# Substitutions in a minibinder against a bacterial DUF1905 domain-containing protein

Starting binder, a helical design of 74 residues: MSKIERIFSFLFYAKEIADESKDKKELKKILKELIKRKKEFDENFDPDDFDDDDWFEVYHFFKHLIKKLRKRLK

Target, a bacterial DUF1905 domain-containing protein: MKRNDVMHYLFRSGCYKEGNRVFIKIPFNVWDTCGKKGNIPVKATIDDIAFECKLIPKGNGDYLLPLNKDIFSKLGSSGEYDVRFTLLEQLTRITNDSPYDKDNPIRQIESISYLKQPHNGYCGQTCLAMLAGISVDEVIKIMKSTKWQASISKVLETLDYFGFSYKKPVYTHGEKVMFPKCCIINSRGCEKSHLLVYFDGVFYDPATGVSKDYPHKTIISYIEVSTLNRT

Predicted complex (target, then binder):
């Protein structure tokens, strides 16, 4: 099994107090730079002292790195520190069991055979099945996820399992755009998030079927999917 | 209707106005409302209310509509 390199985030910053707690201010927008929200698990190093914590959101993509009393007591009174952290983006055990990787994906995606979702709420699993060229039942077994609303995070983990490459989401905001050859489209109207496959001019919707047209005003983002062609 | 569904319903309503309205008073009103609601969303974030993809879709949708409306009103 091949490993991915881990992104390191490096900066220099000082302490920030809020009530009885001490934090390190993160000097960049975490939403934009890291593509993560909420409380973010990280492995951090401050002046050679390593620990794990969760980055704490303060709104607008501003984040604080919390220091407990033990960690803070080990830091000098210097006022500014060299900080490094990595995201604990530990994939679920599904990726650890995968026989596939980017050099050996489950298949090359040269066409899409349509699959209808077996029940409402399986659109993500069905998109993955169409991309991977396997049954929806096989994808459900691999994901071991709840049936409602396969999150983008879980979809990306499953793309990793199949050895597919992908880019971070492109937010289209209901505007008419040119799609890449192969992508997962996130659509939203008055209901829950809905995922479908776009391939080479054709939309493959797990709920409604195959069409060359799709209401672009309902599309909010897409994720380009590909296979690595370099070997 | 869930909280996330109400937010998206508003965003699509605001998009319709931002795309189709020719009434500057209506455009200014929706811009003011978008700015207010984006601030509330950004400041009152609760990670238990939203998964990551829904949250980022909302975050970017707000930014896009505000930028579009400011351009239309200049």
């Amino acid at each position: 099994m091949k490993r991915n390199d881990v992104m390191h985030y490096l900066f220099r910053s000082g302490c920030y107090k809020e009530g009885n707690r001490v934090f390190i201010k993160i000097p960049f927008n975490v939403w934009d730079t890291c593509g993560k929200k909420g409380n973010i698990p990280v492995k951090a190093t401050i002046d050679d002292i390593a620990f794990e914590c969760k980055l704490i959101p303060k709104g607008n993509g501003d984040y604080l790195l919390p220091l407990n009393k033990d960690i803070f007591s080990k830091l000098g009174s210097s006022g500014e520190y060299d900080v490094r952290f990595t995201l604990l983006e530990q994939l679920t055990r599904i990726t650890n069991d995968s026989p596939y990787d980017k050099d050996n994906p489950i298949r090359q995606i040269e066409s899409i055979s349509y699959l209808k979702q077996p029940h409402n709420g399986y659109c993500g699993q069905t998109c993955l099945a169409m991309l991977a060229g396997i049954s929806v039942d096989e994808v459900i077994k691999i994901m071991k996820s709840t049936k409602w609303q396969a999150s983008i995070s879980k979809v990306l983990e499953t793309l990793d399992y199949f050895g597919f490459s992908y880019k971070k989401p492109v937010y289209t905001h209901g505007e008419k755009v040119m799609f890449p050859k192969c992508c997962i489209i996130n659509s939203r109207g008055c209901e829950k998030s809905h995922l479908l496959v776009y391939f080479d001019g054709v939309f493959y919707d797990p709920a409604t079927g195959v069409s060359k047209d799709y209401p672009h005003k309902t599309i909010i983002s897409y994720i380009e999917v590909s296979t690595l062609n370099r070997t | 209707m869930s909280k996330i569904e109400r937010i998206f319903s508003f965003l699509f309503y605001a998009k319709e106005i931002a795309d189709e309205s020719k009434d500057k008073k209506e455009l200014k009103k929706i811009l003011k409302e978008l700015i207010k609601r984006k601030k509330e969303f950004d400041e009152n974030f609760d990670p238990d209310d939203f998964d990551d993809d829904d949250w980022f879709e909302v975050y970017h949708f707000f930014k896009h509509l505000i930028k579009k409306l400011r351009k239309r009103l200049k």

The binder sits on its first and third helices. From helix 1, Phe8 and Phe12 lie against target Arg188 and Ile220, while Lys15 and Glu20 form salt bridges with target Glu175 and Lys217. Helix 3 runs from target Ile152 past Tyr171 to His173 and Glu175.

All structures and effects here are computed predictions, plausible but untested by experiment. Each variant is compared with its parent, the best design so far.

## 1. p.Lys38Ala

Is p.Lys38Ala, in helix 2, predicted to be a gain-of-affinity substitution?

Result: Yes, predicted affinity improves, and this becomes the parent. Neither side chain touches the target consistently. Binder Asp42 gains a contact with target Gly19, so the benefit may be indirect, perhaps because alanine favors a helix.

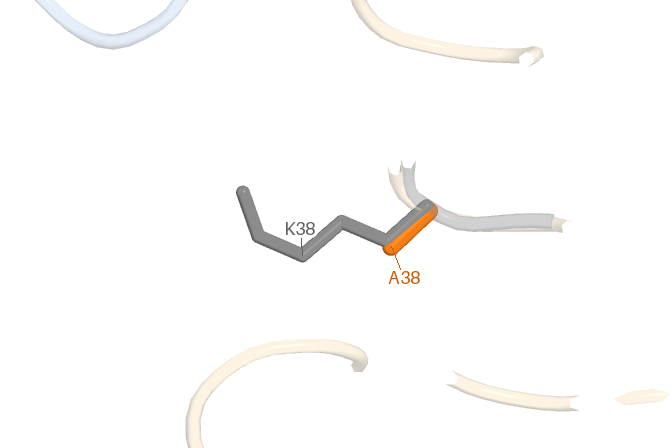
Binder p.Lys38Ala, with the old binder overlaid on the new pose, the old side chain gray and the new orange; target residues, blue in close-ups, are too distant to appear. Only one of the repeated predictions is pictured each time, with dashes for its possible hydrogen bonds; the text counts only contacts that most of the models share.

## 2. p.Asp19Arg + p.Asp42Ser

Would this pair help or hurt the modelled interaction?

Result: It hurts greatly in the model, and no reliable pose emerges. Binder Asp19 lies near the like-charged target Glu175, so arginine might seem suitable. However, binder Asp42 packs against target Gly19 and Asn20 and hydrogen-bonds to the latter. Either substitution could be responsible.

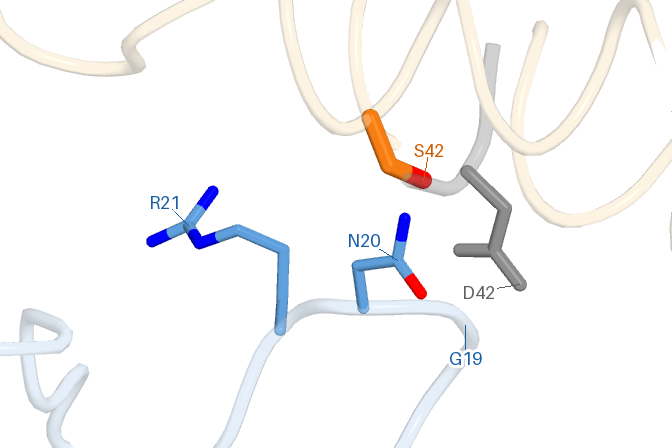
Binder p.Asp42Ser beside target Gly19, Asn20 and Arg21.

## 3. p.Glu5Leu

Suppose p.Glu5Leu is introduced in helix 1. What happens to predicted binding?

Result: Predicted binding decreases, and the pose becomes uncertain. Binder Glu5 forms a salt bridge with target Lys192. Leucine cannot pair with that charge, which probably explains the loss.

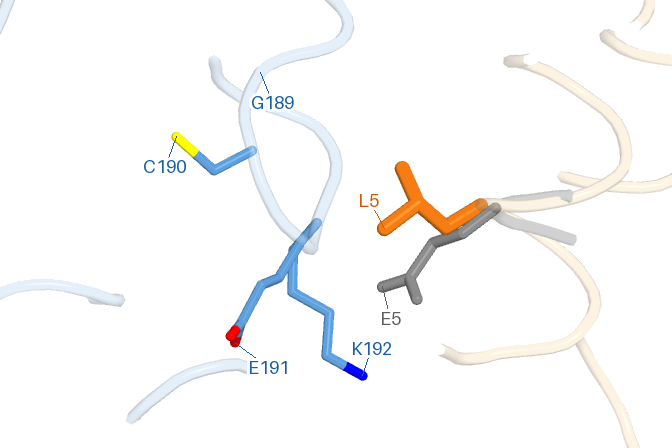
Binder p.Glu5Leu near target Glu191 and Lys192.

## 4. p.Glu20Gln + p.Glu43His

Would dropping this pair from the panel mean missing a better predicted binder?

Result: No, it is expected to bind about the same, and the parent stays. Binder Gln20 gives up the salt bridge to target Lys217, while His43 loses a backbone hydrogen bond to target Lys69. Binder His64 also loses its hydrogen bond to target His173. These links appear dispensable.

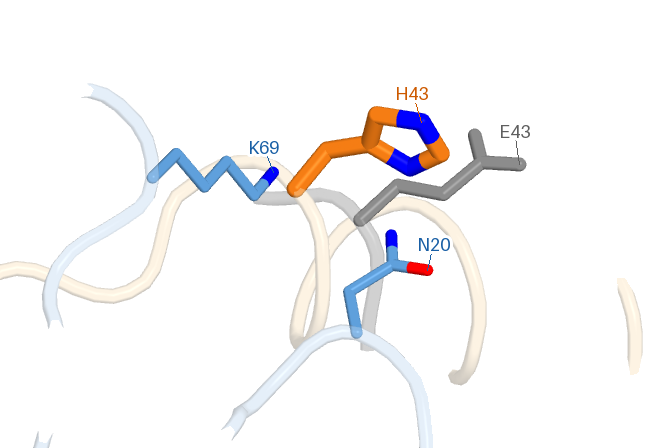
Binder p.Glu43His near target Asn20 and Lys69.

## 5. p.Phe8Tyr + p.Lys15Glu

Does this helix 1 pair bring a gain in computed affinity?

Result: No, computed affinity falls sharply, with no dependable pose. Binder Phe8 packs against target Arg188 and Ile220, where tyrosine adds a polar hydroxyl. Binder Lys15 pairs with target Glu175, which glutamate should repel. Charge reversal is a plausible cause, but is not tested alone.

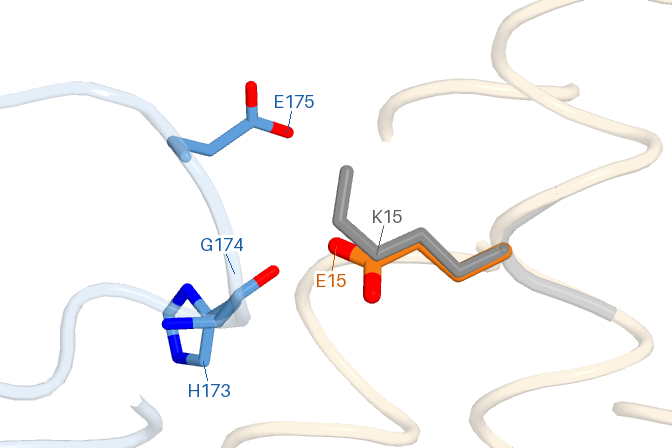
Binder p.Lys15Glu, overlaid on the earlier pose, beside target His173, Gly174 and Glu175.

## 6. p.Glu43Ala

Would p.Glu43Ala, in helix 2, help or hurt predicted binding?

Result: Neither, really, in the model, so the parent stays. The backbone hydrogen bond to target Lys69 disappears, and alanine only grazes that residue and target Asn20. As in variant 4, binder position 43 seems tolerant.

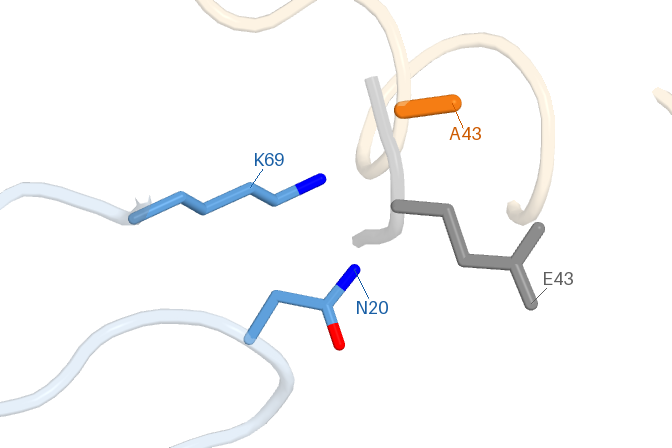
Binder p.Glu43Ala near target Asn20 and Lys69.

## 7. p.Glu57Gln + p.His64Lys

If both enter helix 3, what happens to modelled binding?

Result: Modelled binding drops steeply, and the binder cannot be placed reliably. Binder Glu57 lies against target Tyr171 and Ile220 and hydrogen-bonds to Asn186 and Ser221. Binder His64 packs and hydrogen-bonds with target His173 and Glu175. Losing the charge, the ring or both could be responsible.

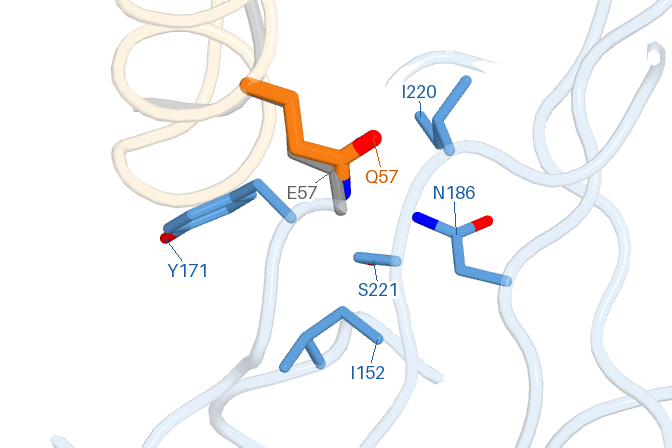
Binder p.Glu57Gln, overlaid on the earlier pose, among target Tyr171, Asn186, Ile220 and Ser221.

## 8. p.Asp53Tyr

Would leaving out p.Asp53Tyr, in helix 3, mean missing a better predicted binder?

Result: Yes, it is predicted to bind far better and becomes the parent. Aspartate touches target Ile152 and hydrogen-bonds to Ser153. Tyrosine reaches target Ile56, Ile152, Ser153, Leu156 and Pro169, and hydrogen-bonds to the backbone of Pro57. Its ring apparently fills a largely hydrophobic pocket while its hydroxyl finds a partner. Binder Asp51 takes over hydrogen bonding to target Ser153.

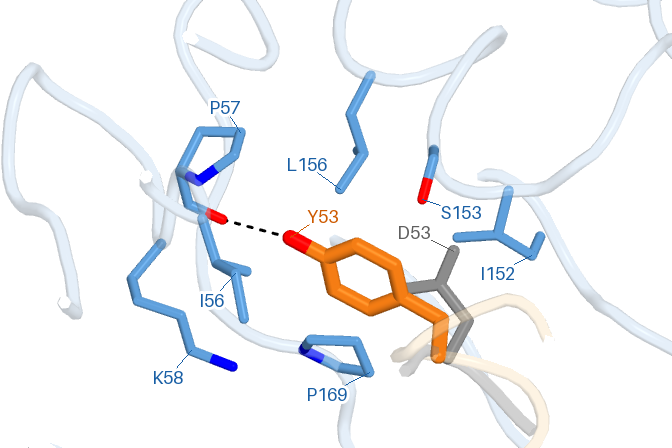
Binder p.Asp53Tyr among target Ile56, Pro57, Ile152, Ser153, Leu156 and Pro169.

## 9. p.Tyr59Phe + p.His64Phe

Is this helix 3 pair expected to raise affinity?

Result: Yes, expected affinity improves, and both are carried forward. Binder Phe59 still rests on target Glu18 and Gly19, and Phe64 on target His173 and Glu175, but both positions lose their hydrogen bonds. Ring packing may matter more here than polar bonding, although neither substitution can be credited alone.

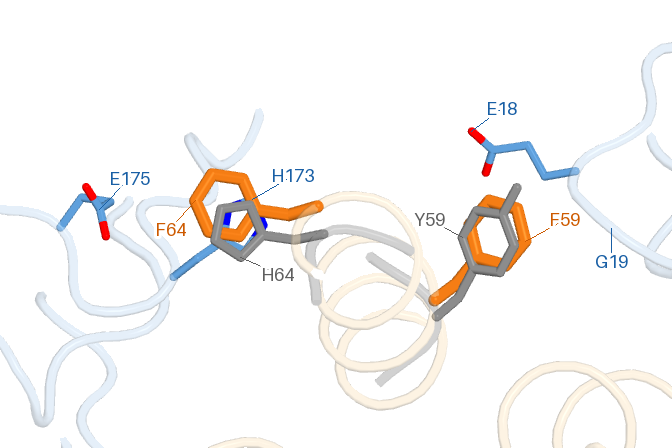
Binder p.Tyr59Phe and p.His64Phe with target Glu18, Gly19, His173 and Glu175.

## 10. p.Tyr53Ile

Would p.Tyr53Ile help or hurt the computed interaction?

Result: It hurts severely in the model, leaving no trustworthy pose. Isoleucine is hydrophobic but shorter, branched near the backbone and unable to replace tyrosine's hydrogen bond to target Pro57. Hydrophobicity alone seems insufficient.

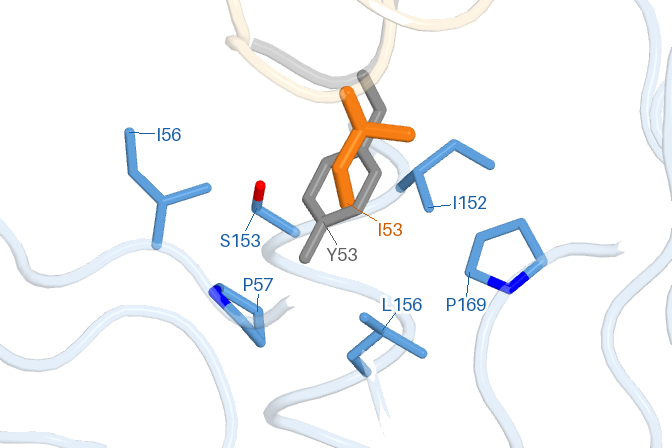
Binder p.Tyr53Ile near target Pro57, Ile152, Leu156 and Pro169.

## 11. p.Tyr53Thr + p.Phe64His

Suppose these two are introduced. What happens to predicted binding?

Result: Predicted binding decreases greatly. Binder Thr53 keeps only target Ile152 from tyrosine's pocket, while His64 packs against target His173 and regains a hydrogen bond to Glu175. Variant 10 suggests that losing tyrosine is the main cost, though histidine may contribute.

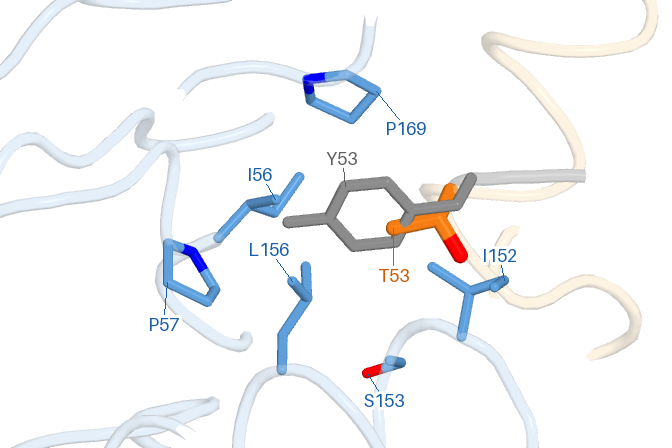
Binder p.Tyr53Thr near target Pro57, Ile152, Leu156 and Pro169.

## 12. p.Phe8Tyr + p.Glu57His

Would omitting this pair mean overlooking a better predicted binder?

Result: No, predicted binding declines. Binder Tyr8 retains target Ile220 but loses Arg188. Binder His57 keeps its packing and the bond to target Ser221, but lacks glutamate's hydrogen bond to Asn186 and salt bridge to Arg188. Binder Asp54 also loses target Arg188, suggesting that the pair unsettles the network around this arginine.

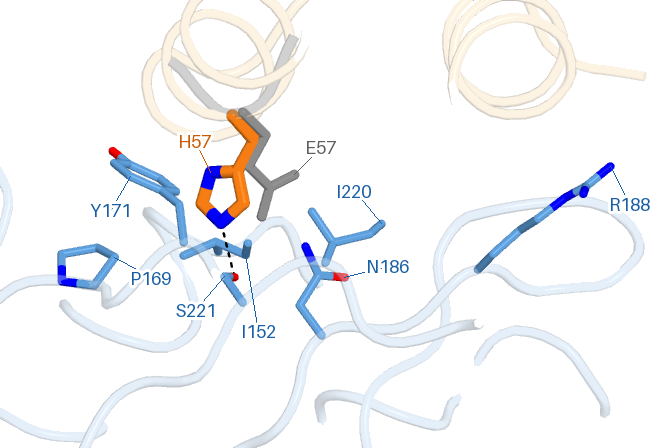
Binder p.Glu57His among target Tyr171, Asn186, Arg188, Ile220 and Ser221.

## 13. p.Glu5Tyr + p.Phe8Leu

Does this helix 1 pair increase modelled affinity?

Result: No, it reduces modelled affinity. Binder Tyr5 reaches target Arg188 and hydrogen-bonds to the Cys190 backbone, but forfeits the Lys192 salt bridge. Binder Leu8 only brushes target Ser193 and Ile220, and binder Glu20 and Asp54 lose their salt bridges. The new contacts apparently cannot offset these combined losses.

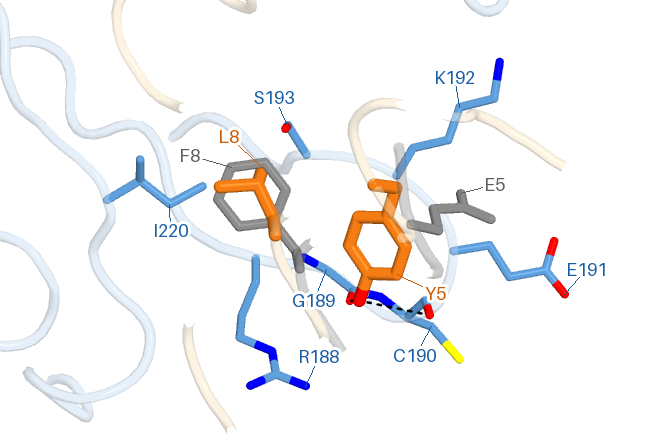
Binder p.Glu5Tyr and p.Phe8Leu near target Arg188, Cys190, Lys192 and Ile220.

## 14. p.Asp54Gln

Would p.Asp54Gln, in helix 3, help or hurt predicted binding?

Result: It is predicted to hurt. Aspartate pairs with target Arg188, whereas neutral glutamine finds no lasting contact. Binder Glu57 also loses its bridge to that arginine, and binder Phe61 its contact with target Ile220. The negative charge probably helps seat the helix.

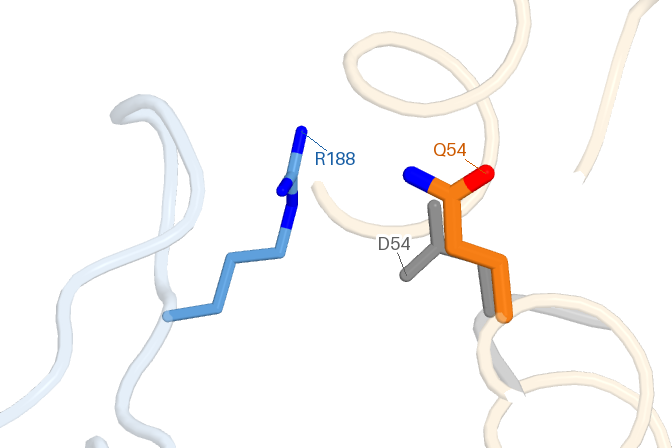
Binder p.Asp54Gln beside target Arg188.

## 15. p.Glu5Asp + p.Phe56Trp

With both introduced, what happens to computed binding?

Result: Computed binding increases, and this becomes the parent. Binder Asp5 bridges to target Arg188 instead of Lys192, while binder Glu57 loses its own Arg188 bridge. Binder Trp56 keeps target Phe23 and Tyr171, adds Ile56 and Leu64, and hydrogen-bonds to Glu18. The larger ring and its NH plausibly suit this site, but either substitution could supply the gain.

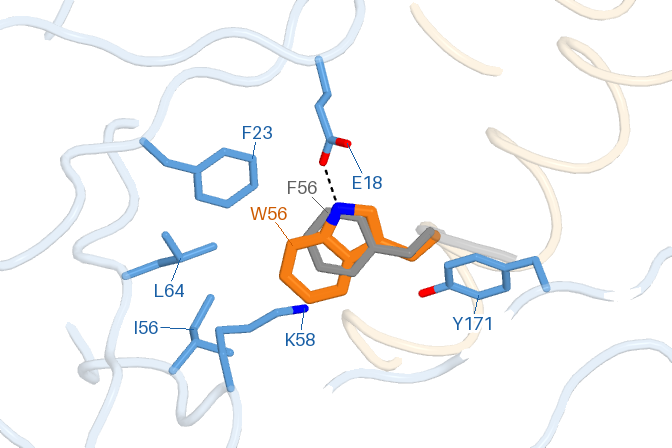
Binder p.Phe56Trp among target Glu18, Phe23, Ile56, Leu64 and Tyr171.

## 16. p.Asp42Asn + p.Phe64Leu

Would skipping this pair mean missing a better predicted binder?

Result: No, predicted binding declines steeply, without a convincing pose. Asparagine removes the charge from binder position 42, beside target Gly19 and Asn20. Leucine removes the flat ring lying against target His173 and Glu175. Their effects cannot be separated.

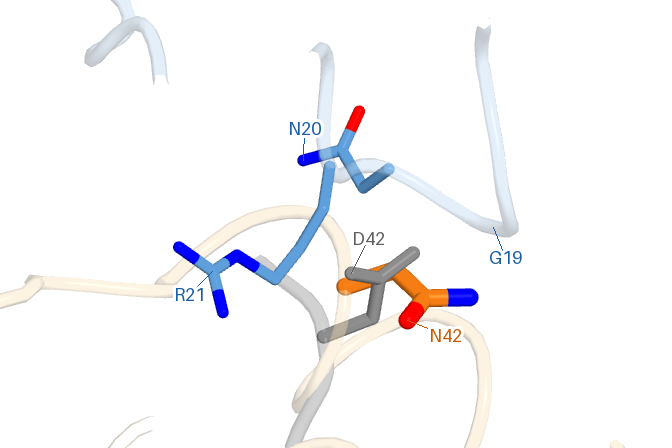
Binder p.Asp42Asn beside target Gly19, Asn20 and Arg21.

## 17. p.Phe45Ile

Is p.Phe45Ile, in a loop, predicted to be a gain-of-affinity substitution?

Result: No, predicted affinity is essentially unchanged, and the parent stays. Isoleucine loses phenylalanine's contact with target Arg21. Binder Pro47 now touches that arginine and binder Asp51 hydrogen-bonds to target Ser151, which may compensate.

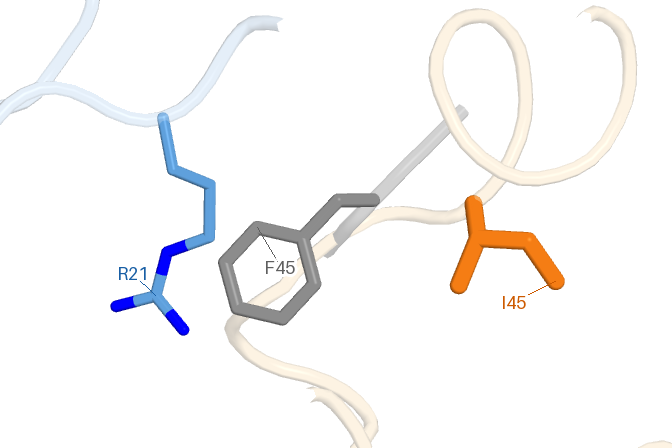
Binder p.Phe45Ile near target Arg21.

## The final design

Variant 15 is the best overall, with a confidently modelled interface and far better predicted binding than the start. It carries p.Glu5Asp + p.Lys38Ala + p.Asp53Tyr + p.Phe56Trp + p.Tyr59Phe + p.His64Phe.

Final sequence: MSKIDRIFSFLFYAKEIADESKDKKELKKILKELIKRAKEFDENFDPDDFDDYDWWEVFHFFKFLIKKLRKRLK

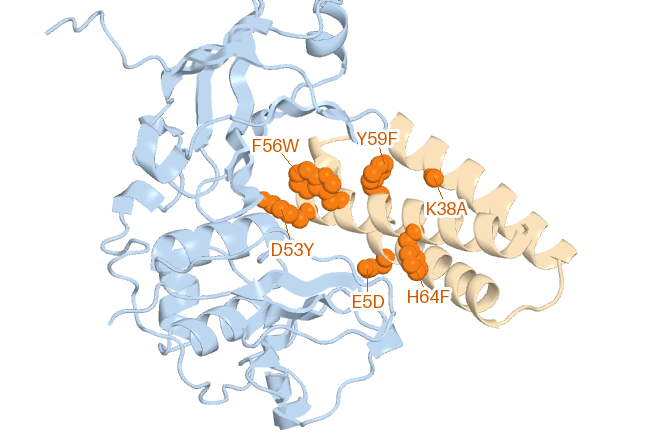
The final complex, target pale blue and binder pale orange, with side chains that differ from the start as orange spheres.

## What the predictions favor

The predictions favor an aromatic face on helix 3. The clearest case is binder Tyr53, filling the pocket around target Ile152, Leu156 and Pro169 and bonding to Pro57. Binder Trp56 near target Phe23 and Tyr171, Phe59 against target Glu18 and Gly19, and Phe64 against target His173 are also favored, though supported only by paired substitutions.

They also favor acidic binder residues near target Arg188 and Lys192: aspartate at 54, and aspartate or glutamate at 5. Binder Phe8, Lys15, Asp42 and Glu57 look worth keeping, since every variant altering them fares worse, although always with a second substitution. Binder positions 20, 43 and 45 appear tolerant.

The changes to avoid, on these predictions, are short branched side chains at binder position 53, neutralizing position 5 or 54, and probably placing an acid at 15, opposite target Glu175.